Side-chain replacements in a nanobody against a MaoC-like protein

The target is a MaoC-like domain-containing protein from Hyphomicrobiales, possibly a single domain of it: MSGAQTDLPVWVFDDFSPGQPLGNFAITLDDAHLDNWTAIYGERKSNESVPAGMLVAAMMEAYLNAAQPRPPGNIHASQKLVFGRSVKAGDKLEAQVSCLSKERRKERGWVTFGVVLSVEGQDVLNGEIRTIWAR

The starting nanobody, numbered sequentially like the target, is: DVQLVESGGGVVQPGGSLRLSCVASGYTSSILMMGWYRQAPGKEREKVAHIFYNGVTNYADSAKGRFTISRDESKNTVYLQMNSLRPEDTAAYYCRARLNNTRDSYWGQGTLVTVSS

In silico complex, binder last:
Amino acid sequence: MSGAQTDLPVWVFDDFSPGQPLGNFAITLDDAHLDNWTAIYGERKSNESVPAGMLVAAMMEAYLNAAQPRPPGNIHASQKLVFGRSVKAGDKLEAQVSCLSKERRKERGWVTFGVVLSVEGQDVLNGEIRTIWAR
Amino acid sequence: DVQLVESGGGVVQPGGSLRLSCVASGYTSSILMMGWYRQAPGKEREKVAHIFYNGVTNYADSAKGRFTISRDESKNTVYLQMNSLRPEDTAAYYCRARLNNTRDSYWGQGTLVTVSS
């Protein structure tokens, strides 16, 4: 019987290999997303670029979709963000997630993930997310 | 939809070798990863080996040095060469694939490997 997900073990520290891809996810930030953002954080001007905070939220969504299922208790320790070109409502973002490195220090499993958001192959946001992987 | 068909299982004596094959079909997005898992009776399914589209591999400790995962990209086929087999390698072996654009996994039906004297 072939089919979607049965008995899938969680990703543990040893399952990561530096350089491995973890997925490429499509994200569209349409006017409804921007309206919801504006309702919380204030109005944006028409035809202006998507706020940086929304780009960070998109990065986190892609990161959370990668390496599933996850064990409970992972720790988001830090992040590094480098912004590139601007994004307008309706642009189609692609988020490429990968494992950049891993290191075991004092019995803790440190894993660094990379997330590259792009539009038409041009970088929008380069994120590095450092974590302590629970298992 | 996506289908994975395993083959190559069988009965072998300790110290012997087997080569498992898995052919993927029906996918519409690129394959991120293919891999082998195994499940012995009464035990949870465990990773044996992964291979990613860029050639990066990852092995369980129990497989290192004895098993080799490889891929024929033109045929969308992944192989597991199992050498120096031991009775504790007895299990159903399952092929797994994950597409690049989803977190869902697809599984084959399994192929049985029995290692006994």
């Amino acid at each position: 019987m072939s089919g979607a997900q049965t008995d899938l073990p969680v990703w543990v520290f040893d399952d990561f290999s530096p350089g491995q891809p973890l997925g490429n996810f499509a994200i569209t930030l349409d006017d409804a997303h921007l309206d919801n953002w504006t309702a919380i954080y204030g109005e944006r001007k028409s035809n202006e670029s998507v706020p940086a905070g929304m780009l960070v939220a998109a990065m986190m969504e892609a990161y959370l979709n990668a390496a599933q299922p996850r064990p409970p208790g992972n720790i988001h320790a830090s992040q590094k963000l480098v912004f590139g070109r601007s994004v307008k409502a309706g642009d189609k973002l692609e988020a490429q997630v990968s494992c950049l490195s891993k290191e075991r220090r004092k019995e803790r499993g440190w894993v660094t993930f990379g997330v590259v958001l792009s539009v038409e192959g041009q970088d929008v946001l380069n994120g590095e997310i450092r974590t302590i992987w629970a298992r | 939809d996506v289908q994975l068909v395993e083959s190559g299982g069988g009965v072998v004596q300790p110290g012997g070798s087997l080569r498992l094959s898995c052919v993927a079909s029906g996918y519409t997005s690129s394959i991120l990863m293919m891999g082998w898992y195994r499940q012995a009776p009464g035990k949870e399914r465990e990773k044996v080996a992964h291979i990613f589209y860029n050639g990066v591999t990852n092995y369980a400790d129990s497989a290192k040095g004895r098993f080799t995962i490889s891929r024929d990209e033109s045929k969308n086929t992944v192989y597991l060469q199992m050498n120096s087999l031991r009775p504790e390698d007895t299990a159903a072996y399952y092929c797994r694939a994950r597409l690049n654009n989803t977190r869902d996994s697809y599984w084959g039906q399994g192929t049985l490997v029995t290692v006994s004297s």

All structures and effects described here are computed by a structural model and, however plausible, remain unmeasured.

The first mutant changes the binder's Y to T at position 53 and V to R at position 56. In predicted binding, the advantage goes by far to the starting design, which remains the current lead. In that design these CDR2 residues rest on the target's loop, Y53 against P21 and V56 against Q20. The mutant has no reliable placement. Losing the ring or adding a long, charged side chain could be responsible.

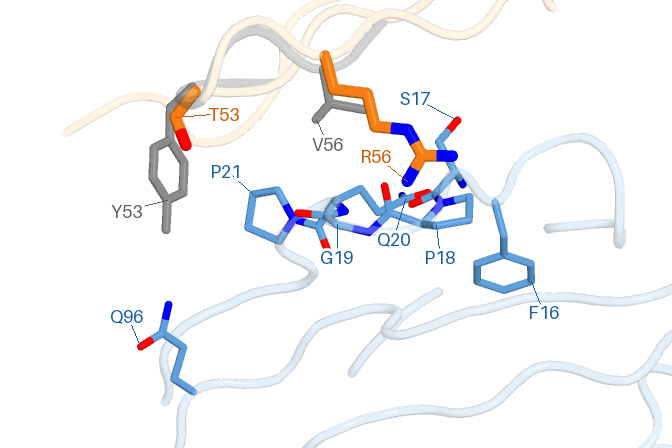
Y53T and V56R overlaid on the earlier pose near target G19, Q20 and P21, with old side chains gray, new ones orange and target residues blue. Throughout, dashed lines are the polar contacts of just the one model drawn; the text follows the consensus of the predictions, so the two can differ.

Replacing N with I at position 54 leaves the binder's predicted hold much looser. In the current lead, N54 of CDR2 hydrogen-bonds to the backbone of target G19 and lies against P21. Isoleucine has no polar group to make that bond, which may be why the model cannot settle on a pose.

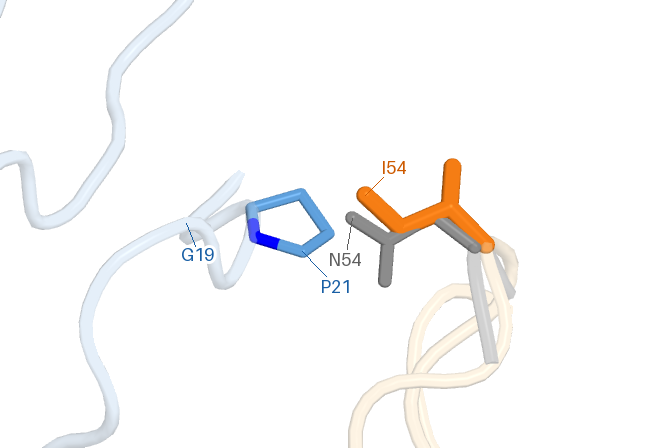
N54I overlaid on the earlier pose beside target G19 and P21.

The predicted affinity of the next mutant, L to F at position 32, comes out behind the current lead. This CDR1 position covers target P21, L22 and G23, where the loop enters a strand. The ring also reaches N24, and new contacts form elsewhere, but the binder loses those of N54 with the G19 backbone, V56 with Q20 and K47 with D15. The extra bulk seems to disturb the surrounding fit.

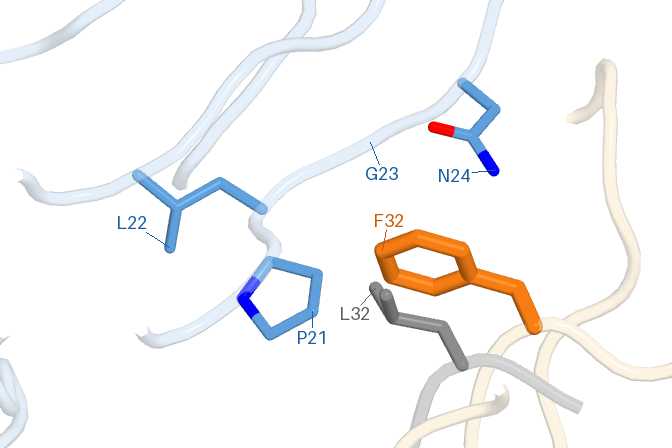
L32F beside target P21, L22, G23 and N24.

With F to L at position 52, the current lead has a large advantage in predicted binding. Its F52, in CDR2, spans target W11, Q20 and P21, whereas the mutant finds no dependable pose. Leucine is also hydrophobic, but probably lacks the broad, flat face needed to cover all three.

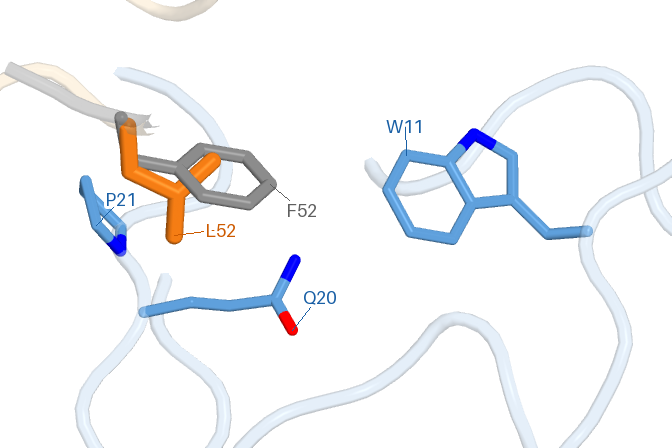
F52L overlaid on the earlier pose among target W11, Q20 and P21.

Changing N to Q at position 100 greatly loosens the modelled hold. In CDR3, N100 lies against target N24, and their backbones share a hydrogen bond. Glutamine keeps the amide but adds one carbon, and the binder's placement becomes uncertain. This spot on the strand may have room only for a short side chain.

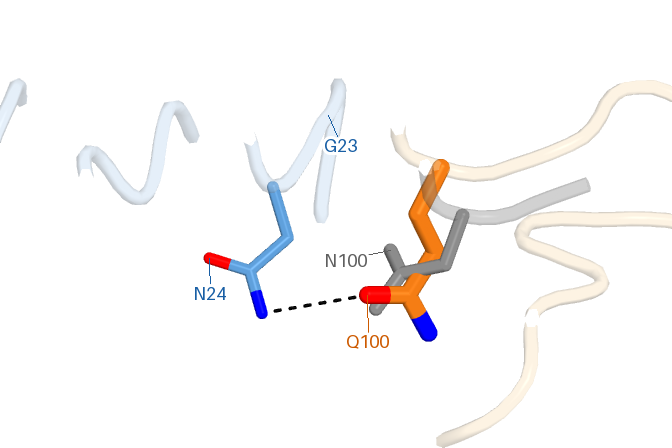
N100Q near target G23 and N24.

For R to E at position 103, computed affinity falls far behind the current lead. R103 of CDR3 leans on the target's helical N65 and loop residue Q68, and no convincing pose emerges with glutamate. No salt bridge is at stake, so the cause may be shorter reach or a poor setting for negative charge.

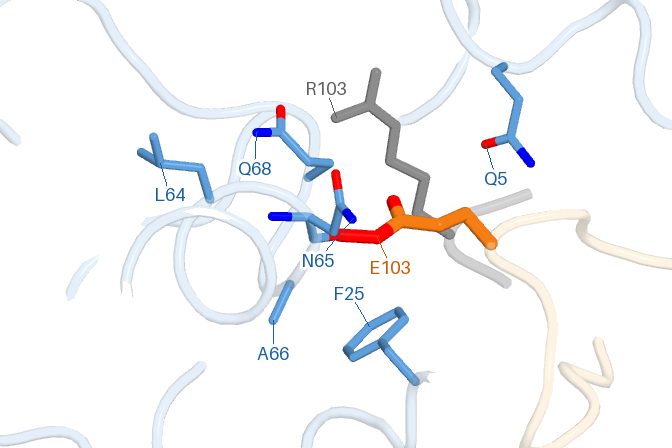
R103E near target N65, A66 and Q68.

Y to L at position 106 gives the current lead a wide advantage in predicted binding. This CDR3 tyrosine only grazes target G3, yet the mutant cannot be placed reliably. So faint a contact does not explain the result.

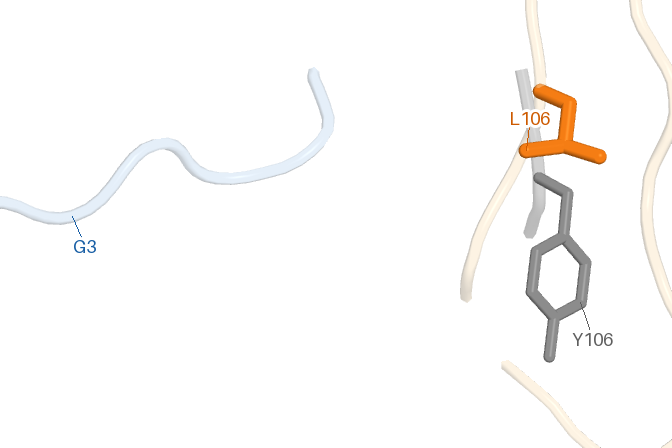
Y106L near target G3.

Replacing R with F at position 103 leaves the predicted hold looser. The ring keeps the contact with target N65 and adds F25 and A66, while the binder's R98 gains a hydrogen bond to the A66 backbone. The contact between position 103 and Q68 is lost. Taken with the glutamate mutant, this suggests that bulk can partly substitute here, but that long, positive arginine fits best.

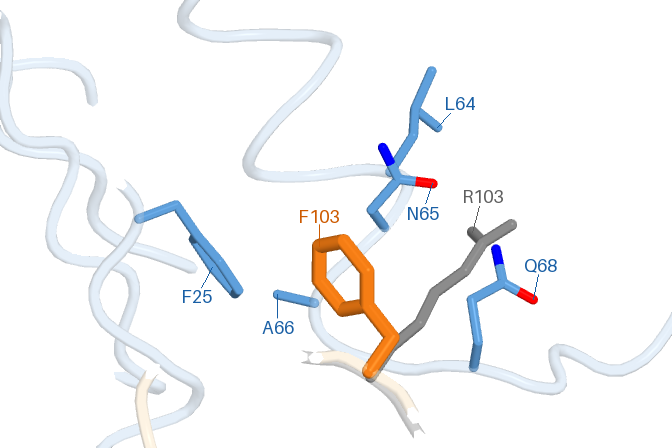
R103F among target F25, N65, A66 and Q68.

The expected affinity with N to T at position 58 comes out far behind. N58 of CDR2 hydrogen-bonds to target S17 and to the backbones of helical D14 and D15, and also rests on D15. The mutant has no trustworthy pose. Threonine's shorter reach and single hydroxyl probably cannot reproduce the amide's network.

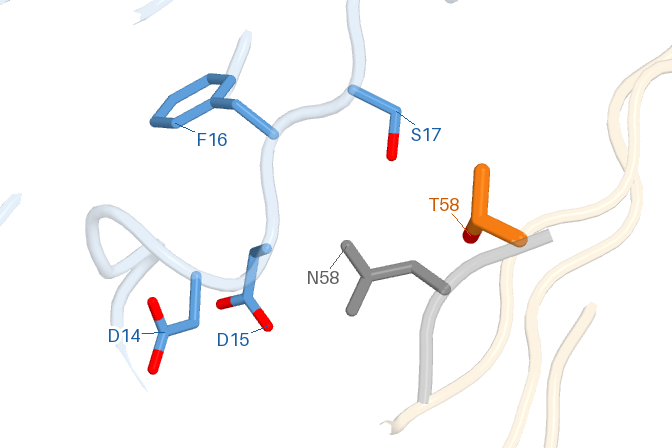
N58T beside target D14, D15 and S17.

With Y to K at position 106, predicted binding again strongly favors the current lead, and the pose is unresolved. Tyrosine's light touch on target G3 offers no explanation. Since both a hydrophobic and a charged replacement fare badly, the ring may support the nanobody's own CDR3 shape.

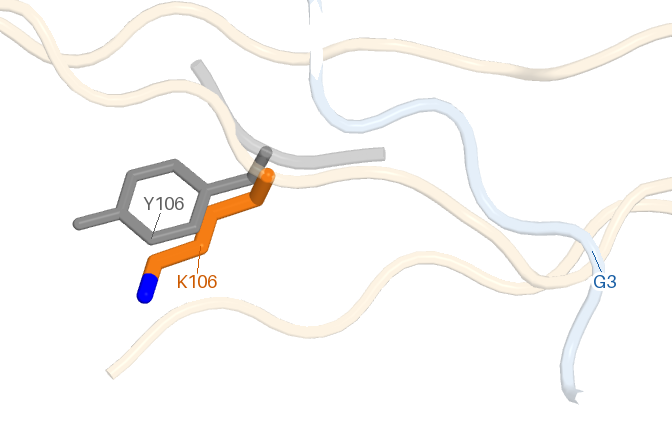
Y106K near target G3.

Combining N to Y at position 54 with N to G at position 101 leaves the modelled hold far looser, with no settled pose. Tyrosine removes the small amide that bonds to target G19. Glycine may make CDR3 more flexible at a site that only brushes target N24 and F25. The effects cannot be separated, though the result agrees with the earlier isoleucine mutant at 54.

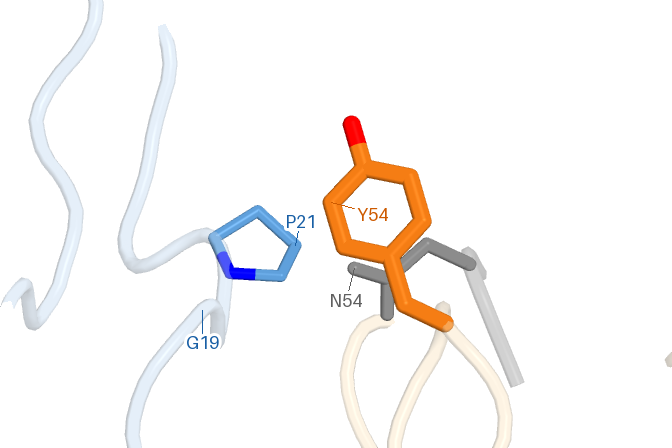
N54Y beside target G19 and P21.

The predicted affinity with R to K at position 98 comes out ahead, and this mutant becomes the current lead. In CDR3, arginine hydrogen-bonds to the backbone of target L22, whereas lysine bonds to that of Q68. The binder's framework residues R45 and W107 now meet target P9, and its H50 meets D15. The slimmer side chain keeps the positive charge and may let the whole binder seat more closely.

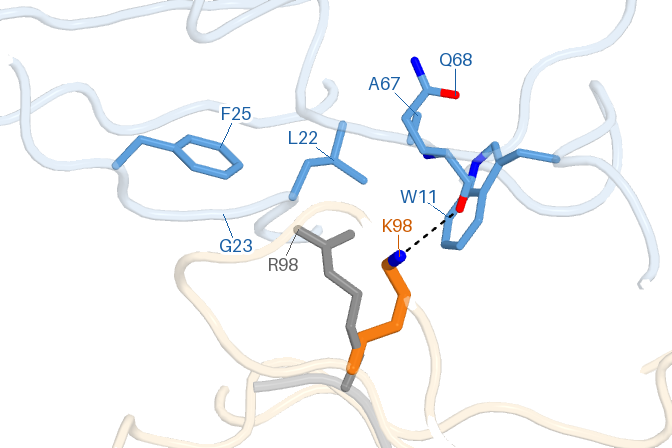
R98K among target L22, G23, A67 and Q68.

N to D at position 100 is about a tie in predicted binding, so the current lead stays. Aspartate keeps the backbone-to-backbone bond with target N24, but loses a second bond to that backbone and the packing against N24. Unlike glutamine, it matches asparagine's size, which suggests that shape matters more here than charge.

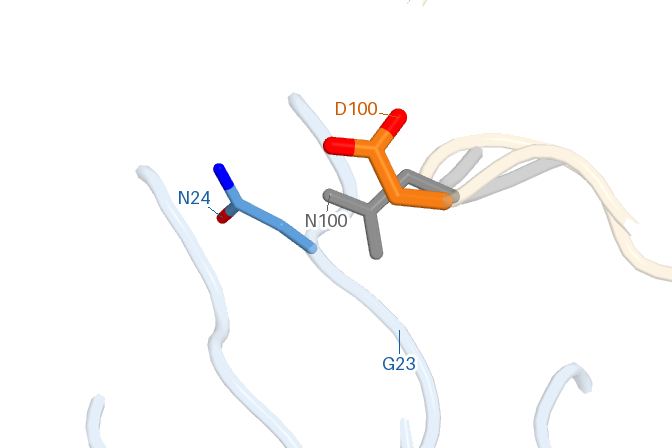
N100D near target G23 and N24.

Replacing V with I at position 56 tightens the predicted hold, and the replacement joins K98 in the current lead. Isoleucine keeps valine's contact with target Q20 and extends to G19, although the binder's N100 loses one bond to the N24 backbone. One added carbon probably covers this loop more fully, without the length and charge of the arginine tried earlier.

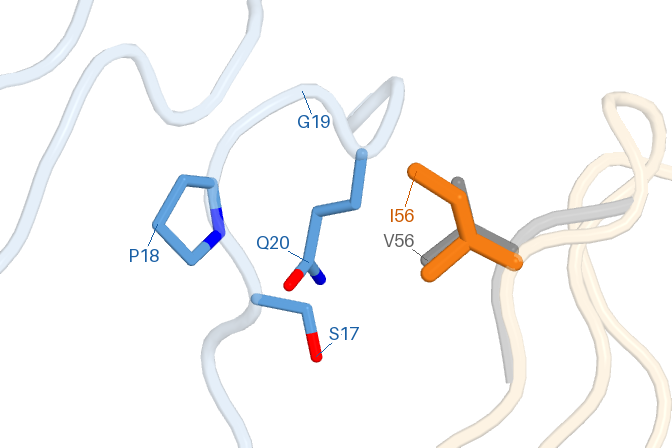
V56I beside target G19 and Q20.

On this background, the computed affinity with L to F at position 32 comes out far behind. The ring again adds target N24 to P21, L22 and G23, and now the binder shifts. Its N100 and N101 gain hydrogen bonds to the strand, but F52 leaves target W11, H50 leaves D15 and R45 leaves P9. Gains on one side apparently cost more valuable contacts on the other.

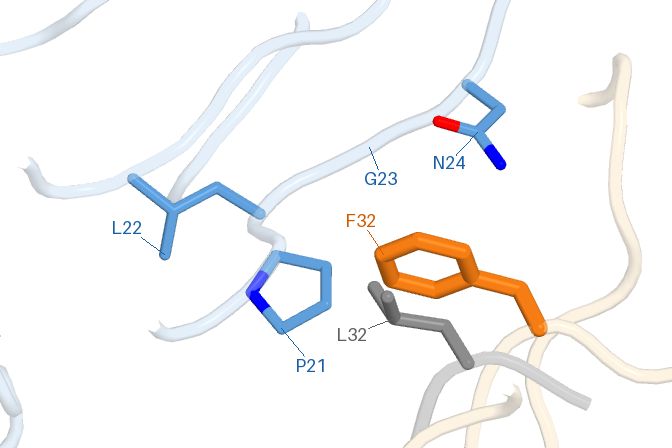
L32F beside target P21, L22, G23 and N24.

For L to V at position 32 together with N to D at position 100, the advantage in predicted binding goes to the mutant, which becomes the current lead. Valine covers the same three target residues as leucine. D100 lies against N24 and bonds to its backbone, while the backbone pairing with N24 passes to the binder's N101, which also bonds to the A26 backbone. K98 loses its bond to Q68. Aspartate alone was neutral on an earlier background, hinting that the smaller valine helps, but valine is never tested alone.

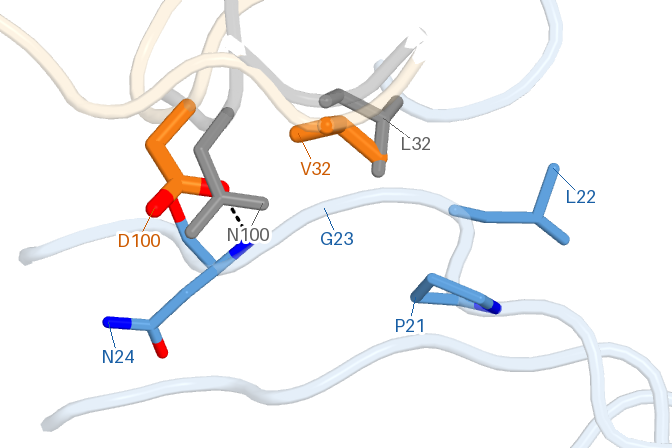
L32V and N100D along target P21, L22, G23 and N24.

Changing D to T at position 100 and N to D at position 101 leaves the predicted hold much looser, with no credible pose. In the current lead these residues fasten CDR3 to target N24 and A26. Threonine branches close to the backbone, and aspartate cannot donate a side-chain hydrogen bond as asparagine can. Either could upset the pairing with the strand.

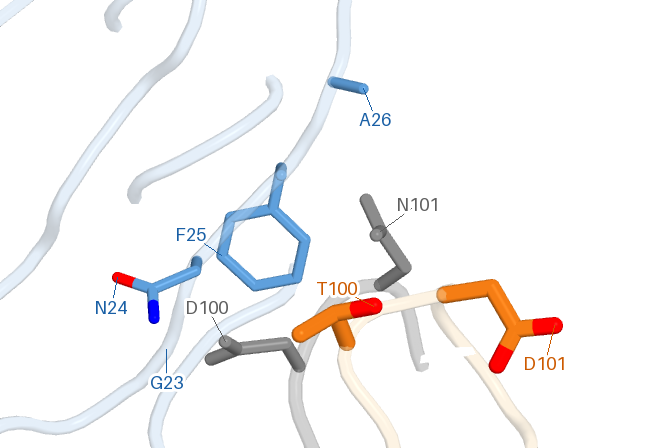
D100T and N101D near target N24, F25 and A26.

The best design overall carries V32, I56, K98 and D100. It has a confidently modelled interface and far better predicted binding than the start: DVQLVESGGGVVQPGGSLRLSCVASGYTSSIVMMGWYRQAPGKEREKVAHIFYNGITNYADSAKGRFTISRDESKNTVYLQMNSLRPEDTAAYYCRAKLDNTRDSYWGQGTLVTVSS

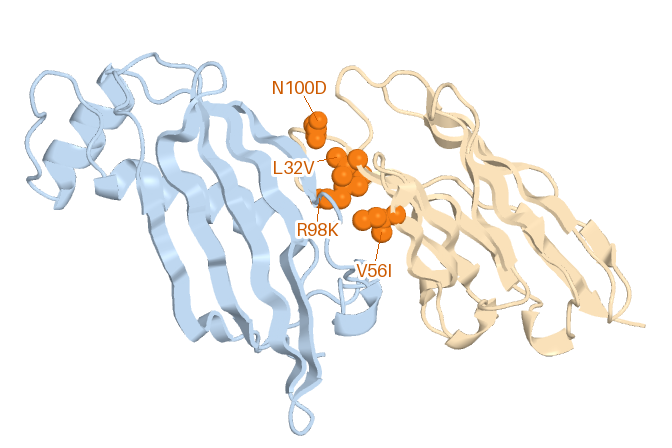
The final complex, with the target pale blue, the binder pale orange and side chains that differ from the start as orange spheres.

The predictions favor a binder that covers the target's loop around P21 with closely fitted side chains. That means an aromatic F52 across W11, Q20 and P21, with Y53 alongside, a hydrophobic I56 by G19, and a compact aliphatic residue at 32. Asparagines at 54 and 58 supply hydrogen bonds to target G19 and to D14, D15 and S17. The binder's K47 forms a salt bridge with D15, while Y37, R45 and W107 gather around P9, though these four positions are never varied.

In CDR3, the predictions favor short N or D at 100 and N at 101 against the target's N24 to A26 strand, lysine over arginine at 98, arginine at 103 against N65 and Q68, and tyrosine at 106. They disfavor phenylalanine at 32, leucine at 52, loss of the amides at 54 and 58, a longer side chain at 100 and negative charge at 103. The modelled gains come from conservative replacements, and a new contact appears worthwhile only when the rest of the interface stays seated.